User: The target is the protein component of ribonuclease P from Eubacteriales: MAKTFSLKKANRLRKNRDFQIVYHRGRSQGSPLMALIARKSRYGYRVGFTCGKKVGNSVTRNRARRLMKENFRLMQGRIVGNWDMVFVGRAPIRDADFKAVGQSMEKLLLKAGIFK

The starting minibinder is: DEEEEQEYIADLLEIIRGGFGVVNLEELNKLSDEEFEKLFKAILEFAKKYKTKKEARKFLKIIAKVLAEEGNAGELFKKLAEKYKDEIEEIIQ

A model of the two together, with the target as the first chain:
């Protein structure tokens, strides 16, 4: 069951240029745990996850990215439309569990109009 | 490393979100010269507080590269980097 919801390579932002377009032209929505920067795309959806230095050391930042990635993987079926998205973890995410990250992510996707 | 670059850009975005009222990098062109200078100083303070000298050098170079795509913001960043050259040397040397 979990494997049928894999986050495929085609749905990942991979090229630096694709991240840059989102950073320069996207619209930001914020919450205490993370921010979402999103831009309409032409075909399908792609997502990236990053954290800044305030979140913690490399182990802490990797955990935060993993929590964001795993939450998105499980809710990606609710996406409406074509979107390039970057989630940026903020310092308080270091103390958040899987459920809290998911609740924050869901609210951001609703505010951005990506979820119905 | 591309993952490292994304982390530095995340730091820039957090600084911007924290006090300058813009939602993306293009909107930095909406800032007055005085507001942009305040942002520049906030970038230097972030580098002092959260980065080693090596990381700060990379951070400032990546910001200059990224902002160069926005034209006016890139030019102003270069001018301020010259104005604050001595402070930058303390941060990165």
């Amino acid at each position: 069951m979990a494997k049928t919801f894999s986050l495929k390579k085609a749905n990942r932002l991979r090229k630096n240029r694709d991240f840059q377009i989102v950073y320069h032209r996207g619209r930001s929505q914020g919450s205490p745990l993370m921010a979402l920067i999103a831009r309409k795309s032409r075909y399908g959806y792609r997502v990236g996850f990053t954290c800044g230095k305030k979140v913690g050391n490399s182990v802490t930042r990797n955990r935060a990215r993993r929590l964001m990635k795993e939450n998105f993987r499980l809710m990606q079926g609710r996406i409406v439309g074509n979107w390039d998205m970057v989630f940026v973890g903020r310092a308080p995410i270091r103390d958040a569990d899987f459920k809290a990250v998911g609740q924050s992510m869901e609210k951001l996707l609703l505010k951005a109009g990506i979820f119905k | 490393d591309e993952e490292e670059e994304q982390e530095y850009i995340a730091d820039l975005l957090e600084i911007i979100r924290g006090g300058f009222g813009v939602v993306n990098l293009e909107e930095l062109n909406k800032l007055s010269d005085e507001e942009f200078e305040k942002l520049f100083k906030a970038i230097l303070e972030f580098a002092k507080k959260y980065k080693t000298k090596k990381e700060a050098r990379k951070f400032l170079k990546i910001i200059a590269k990224v902002l160069a795509e926005e034209g006016n913001a890139g030019e102003l960043f270069k001018k301020l980097a010259e104005k604050y050259k001595d402070e930058i040397e303390e941060i990165i040397q």

Where do they meet?

Advisor: The binder's first helix runs past target Phe19 and Tyr23 and a basic surface that includes Lys53, Arg61, Arg65 and Arg90. Other binder segments reach target His24, Arg25 and Lys54. All structures and binding effects here are computed predictions, not measurements.

User: The starting design is our baseline. The first round changes Gln6 to Ile, Leu13 to Met, Asn24 to Val and Leu25 to Tyr. The originals touch target Asn16, Phe19, Thr50 and Tyr23 through Gly26. Should this set be avoided?

Advisor: Yes, predicted binding drops sharply. Tyr25 gains a hydrogen bond to target Gln20, but Ile6 and Val24 give up those to target Asn16, Tyr23 and Gly26. These losses may matter, though no single change can be blamed.

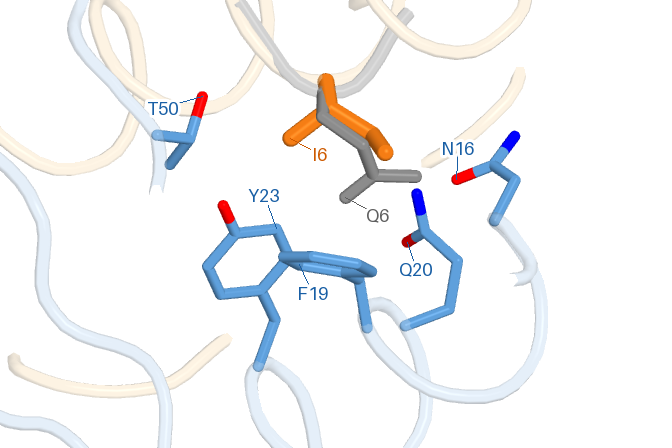
Gln6 to Ile, with the old side chain gray, the new one orange, and target residues including Asn16, Phe19 and Tyr23 blue. Each close-up shows one of several predicted models, with close polar atoms joined by dashes; the description keeps to bonds found in a majority of the models.

User: Next come Asp11 to Asn, Leu13 to Phe, Glu14 to Tyr and Phe46 to Asp. The originals contact target Lys53, Tyr23, Arg90 and Lys54, respectively. Is binding preserved, improved or reduced?

Advisor: Greatly reduced, in the prediction. Asp46 pairs with target Lys54, but Asn11 loses the hydrogen bond to the target's Lys53 backbone, and Tyr14 cannot form the Arg90 salt bridge. Removing two acids from this basic site may outweigh the gains.

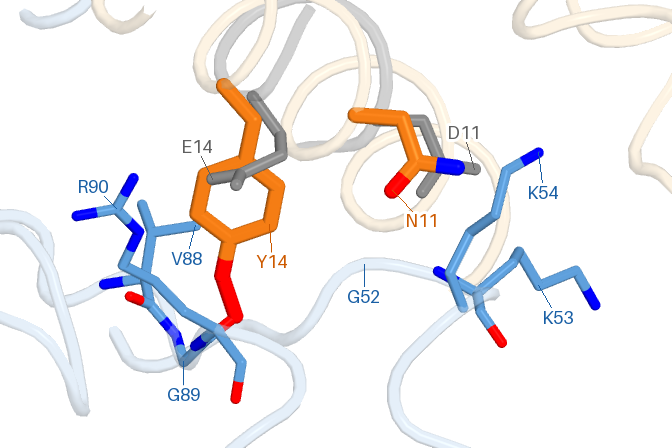
Glu14 to Tyr and Asp11 to Asn, near target Lys53, Lys54 and Arg90.

User: Take Glu5 to Arg, Glu7 to Arg, Tyr50 to Gln and Glu69 to Met. On the target, Glu5 grazes Asn16, Glu7 pairs with Arg61 and Arg65, Tyr50 touches Lys54, and Glu69 hydrogen-bonds to His24. Which way does affinity shift?

Advisor: Downward; modelled affinity falls steeply. Arg7 puts positive charge beside target Lys53 and Arg61, replacing two salt bridges. Repulsion is plausible, although the other changes may contribute.

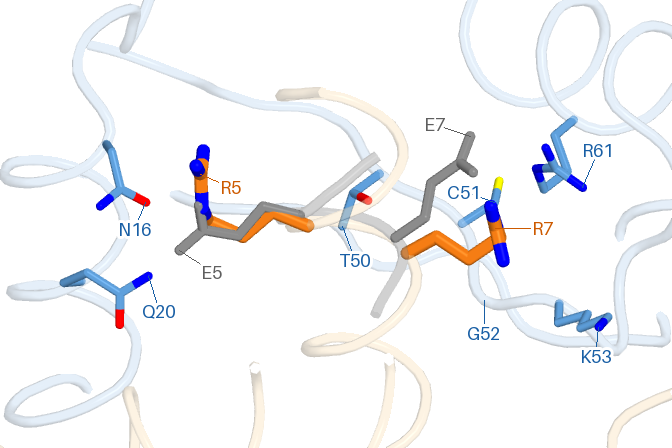
Glu7 to Arg and Glu5 to Arg, near target Asn16, Lys53 and Arg61.

User: Binder Leu25 rests against target Tyr23 and His24 and shares a backbone hydrogen bond with Tyr23. Should Leu25 to Gln be avoided?

Advisor: Yes, predicted binding is far weaker. The variant cannot be placed reliably, so its contacts are unknown. Leucine's nonpolar bulk may help seat this segment.

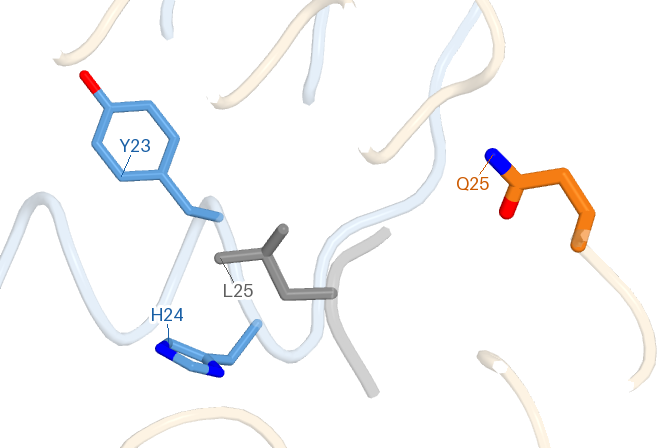
Leu25 to Gln, overlaid on the earlier design's pose beside target Tyr23 and His24.

User: Binder Ile9 leans on target Tyr23. Is binding preserved, improved or reduced following Ile9 to Thr?

Advisor: Improved, by prediction, so Thr9 enters the baseline. It still touches Tyr23 and hydrogen-bonds to target Gln20, while binder Glu2 and Glu5 engage target Asn16 in place of Gln6. A smaller, polar side chain seems to suit these partly polar surroundings.

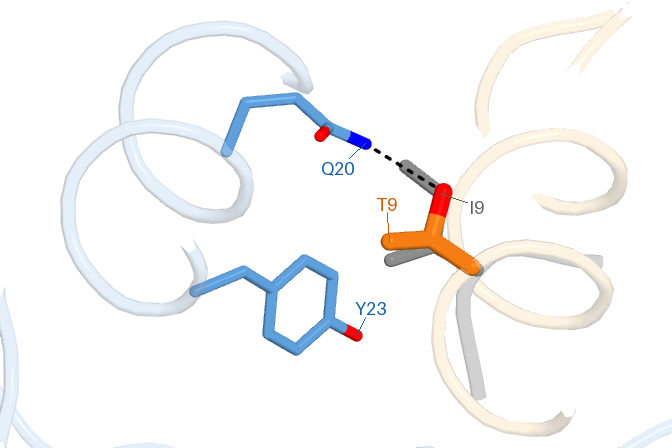
Ile9 to Thr, beside target Gln20 and Tyr23.

User: Binder Ala10 lightly brushes target Thr50, Cys51, Gly52 and Val88. Predict how Ala10 to Asp shifts affinity.

Advisor: Downward; a large drop is expected. No dependable bound structure emerges, but a charged group probably fits poorly in this close, uncharged space.

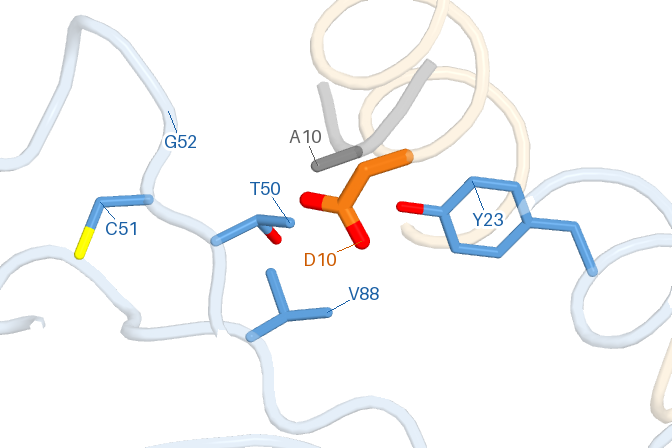
Ala10 to Asp, with target Tyr23, Thr50, Cys51, Gly52 and Val88.

User: Binder Phe46 lies against target Lys54. Should Phe46 to Ser be avoided?

Advisor: No, it boosts predicted binding, and Ser46 joins the baseline. Both its backbone and side chain hydrogen-bond to Lys54, which may suit the lysine's charged tip better than an aromatic ring does.

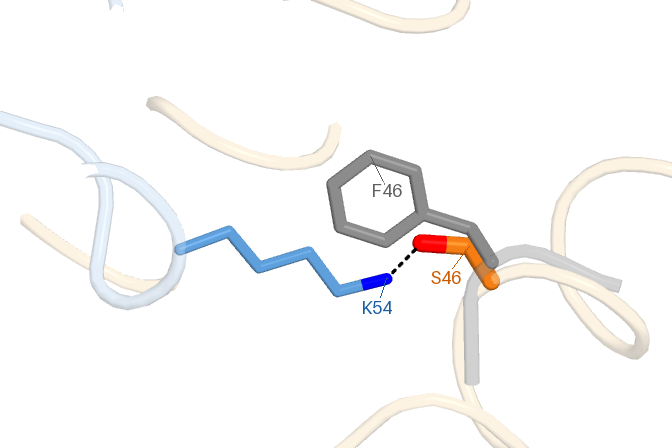
Phe46 to Ser, beside target Lys54.

User: Binder Val22, in a loop, has no lasting target contact. Is binding preserved, improved or reduced after Val22 to Asn?

Advisor: Preserved, as modelled, and the baseline keeps valine. Asn22 reaches target Ser28, but binder Val23 loses its backbone bond to that residue, perhaps an even trade.

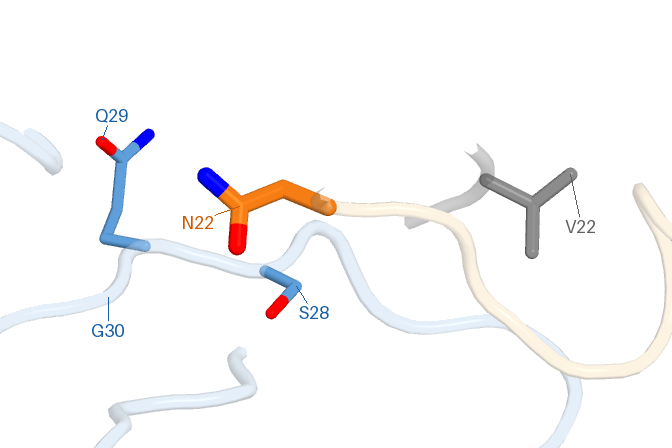
Val22 to Asn near target Ser28, Gln29 and Gly30, with the old binder overlaid on the new pose.

User: Binder Gln6 now touches target Phe19 and makes a backbone hydrogen bond to Tyr23. Which way does Gln6 to Asn move affinity?

Advisor: Neither way; predicted affinity is about level, so Gln6 stays. Asn6 contacts both target rings and hydrogen-bonds to Tyr23, suggesting that either amide serves.

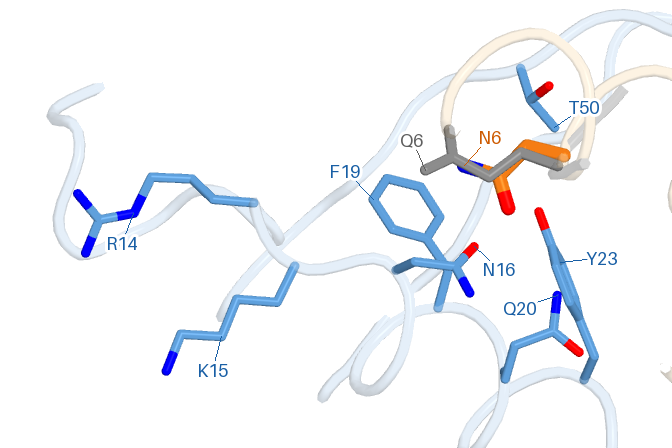
Gln6 to Asn, near target Asn16, Phe19 and Tyr23.

User: Binder Lys49 hardly reaches target Lys54. Should Lys49 to Glu be avoided?

Advisor: Not necessarily; it is predicted to be neutral, and the baseline stands. Glu49 forms a salt bridge with Lys54, but the cost of shedding water may offset that attraction.

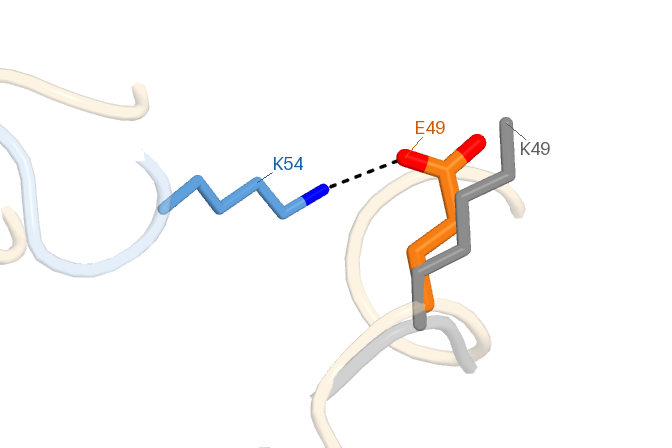
Lys49 to Glu, beside target Lys54.

User: Binder Glu69 pairs with the target's Arg17 and touches its His24. Does Glu69 to Asp preserve, improve or reduce binding?

Advisor: Computed binding is preserved, and Glu69 remains. The shorter Asp69 loses the salt bridge and only skims His24, so those contacts probably contribute little.

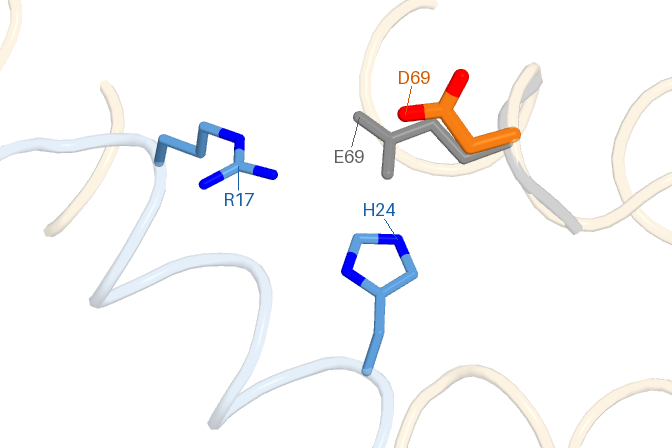
Glu69 to Asp, near target Arg17 and His24.

User: Binder Thr9 hydrogen-bonds to target Gln20 and touches Tyr23. Predict the direction for Thr9 to Asn.

Advisor: Neither direction; expected affinity hardly moves, and Thr9 stays. Asn9 keeps the Tyr23 contact without the Gln20 bond, suggesting that modest size and polarity matter more than that particular bond.

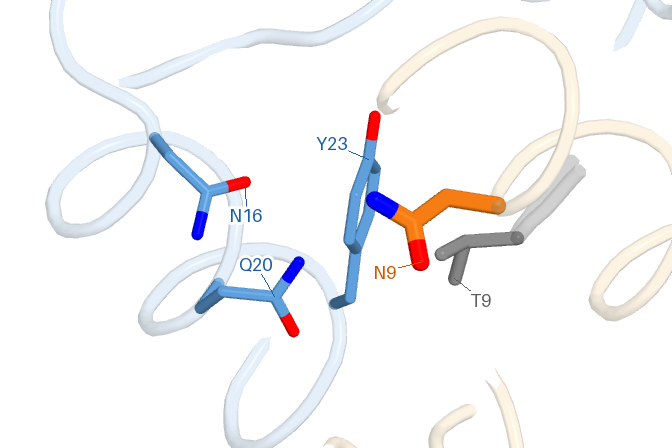
Thr9 to Asn, near target Asn16, Gln20 and Tyr23.

User: This round combines Glu2 to Gln, Glu5 to Pro, Tyr50 to Leu and Glu70 to Asp. On the target, the first two engage Asn16, Tyr50 meets Lys54, and Glu70 holds His24 and Arg25. Should the combination be avoided?

Advisor: Yes, modelled binding falls heavily. The Asn16 hydrogen bonds and Arg25 salt bridge vanish, and Leu50 misses Lys54. Proline may also disturb the first helix, but these effects cannot be separated.

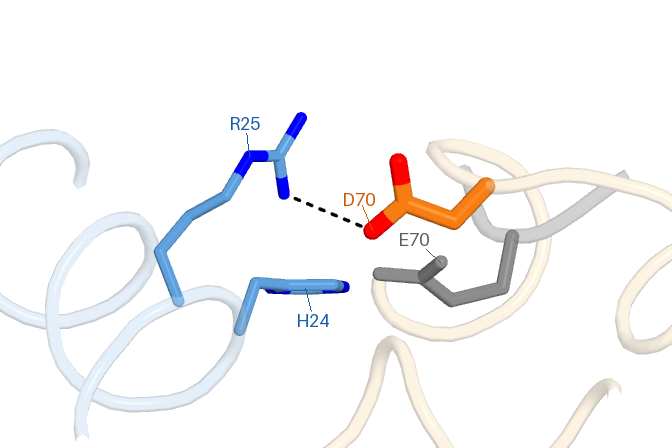
Glu70 to Asp, beside target His24 and Arg25.

User: Binder Ala10 sits just within reach of target Tyr23, Thr50, Cys51, Gly52 and Val88. Is binding preserved, improved or reduced following Ala10 to Leu?

Advisor: Reduced in the prediction, though less than with aspartate. Leu10 presses against all those residues, while binder Glu7 loses its salt bridge to target Arg65. The added bulk may nudge the helix out of position.

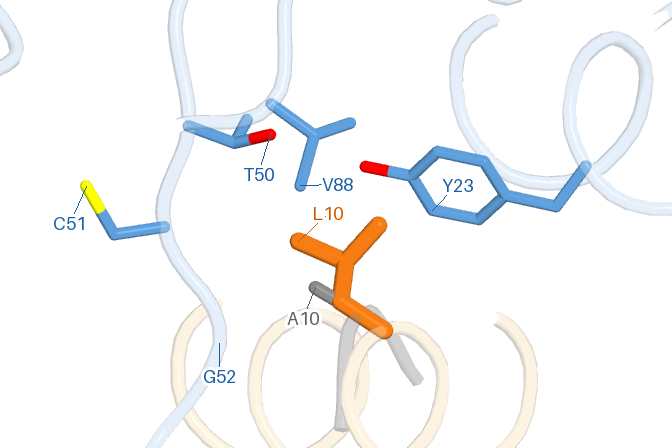
Ala10 to Leu, among target Tyr23, Thr50, Cys51, Gly52 and Val88.

User: Now combine Gln6 to Asn, Arg17 to Trp, Val22 to Asn and Lys49 to Glu. Binder Arg17 sits near the like charge of target Arg90. Gln6 meets target Phe19 and Tyr23, while Val22 and Lys49 touch little. Which way does affinity go?

Advisor: Upward; predicted affinity rises, and all four enter the baseline. Trp17 covers target Ser28, Ala35, Ile37 and Val88, while the others repeat the contacts they make individually. Since those three are neutral alone, trading repulsion for nonpolar packing is a plausible explanation. However, Trp17 is never tried by itself, so the changes may act together.

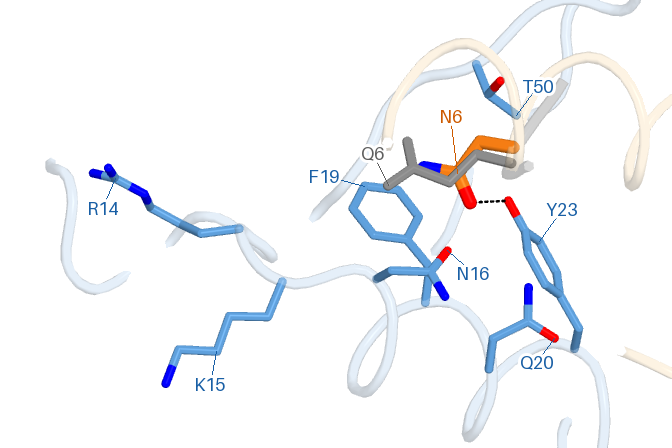
Gln6 to Asn, with target Asn16, Phe19 and Tyr23.

User: Consider Glu3 to Gln, Tyr8 to Lys, Glu14 to Asp and Glu49 to His. The glutamates pair with target Arg65, Arg90 and Lys54, respectively, and Tyr8 touches target Lys53. Should this set be avoided?

Advisor: Yes, computed binding drops sharply. Asp14 bridges Lys54 and Arg90, but Gln3 and His49 lose their salt bridges, and Lys8 finds no stable partner. A less negative binder probably suits this basic surface poorly, though no one change is isolated.

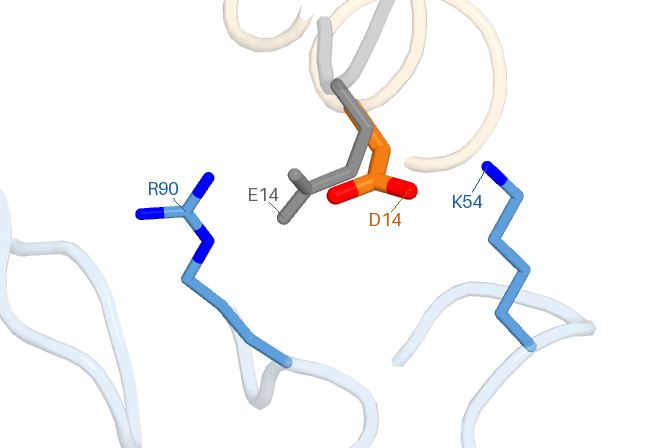
Glu14 to Asp, near target Lys54 and Arg90.

User: Which design is best overall?

Advisor: The baseline carrying Asn6, Thr9, Trp17, Asn22, Ser46 and Glu49 has a confidently modelled interface and is predicted to bind far better than the start: DEEEENEYTADLLEIIWGGFGNVNLEELNKLSDEEFEKLFKAILESAKEYKTKKEARKFLKIIAKVLAEEGNAGELFKKLAEKYKDEIEEIIQ

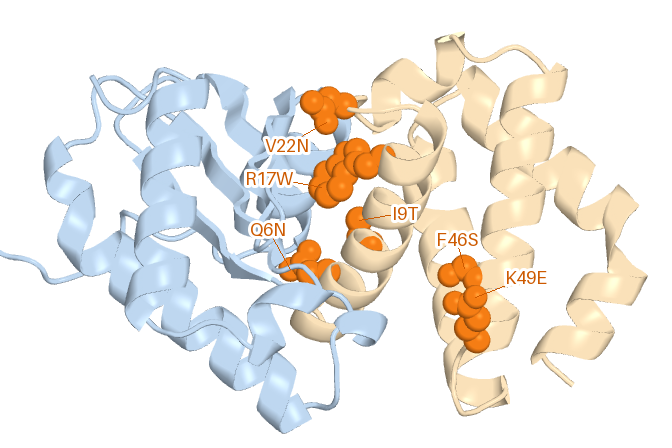
The final complex, with the target pale blue, the binder pale orange and side chains that differ from the start as orange spheres.

User: What does this target want from a binder?

Advisor: The predictions favor an acidic first helix, with binder Glu3, Glu7, Asp11 and Glu14 facing target Arg65, Arg61, Lys53 and Arg90, and with Trp17 over the nonpolar patch around target Ile37. That evidence comes from grouped changes, as does the case for binder Glu70 beside target Arg25.

Single changes favor a small polar residue at binder position 9, alanine at 10, leucine at 25 against target Tyr23 and His24, and serine at 46 beside target Lys54. Binder position 6 accepts either amide, and 22, 49 and 69 show some latitude.

The predictions argue against bulk or negative charge at binder position 10, a polar replacement for Leu25, and combinations that strip acids from the first helix or point positive charge at the target's basic surface.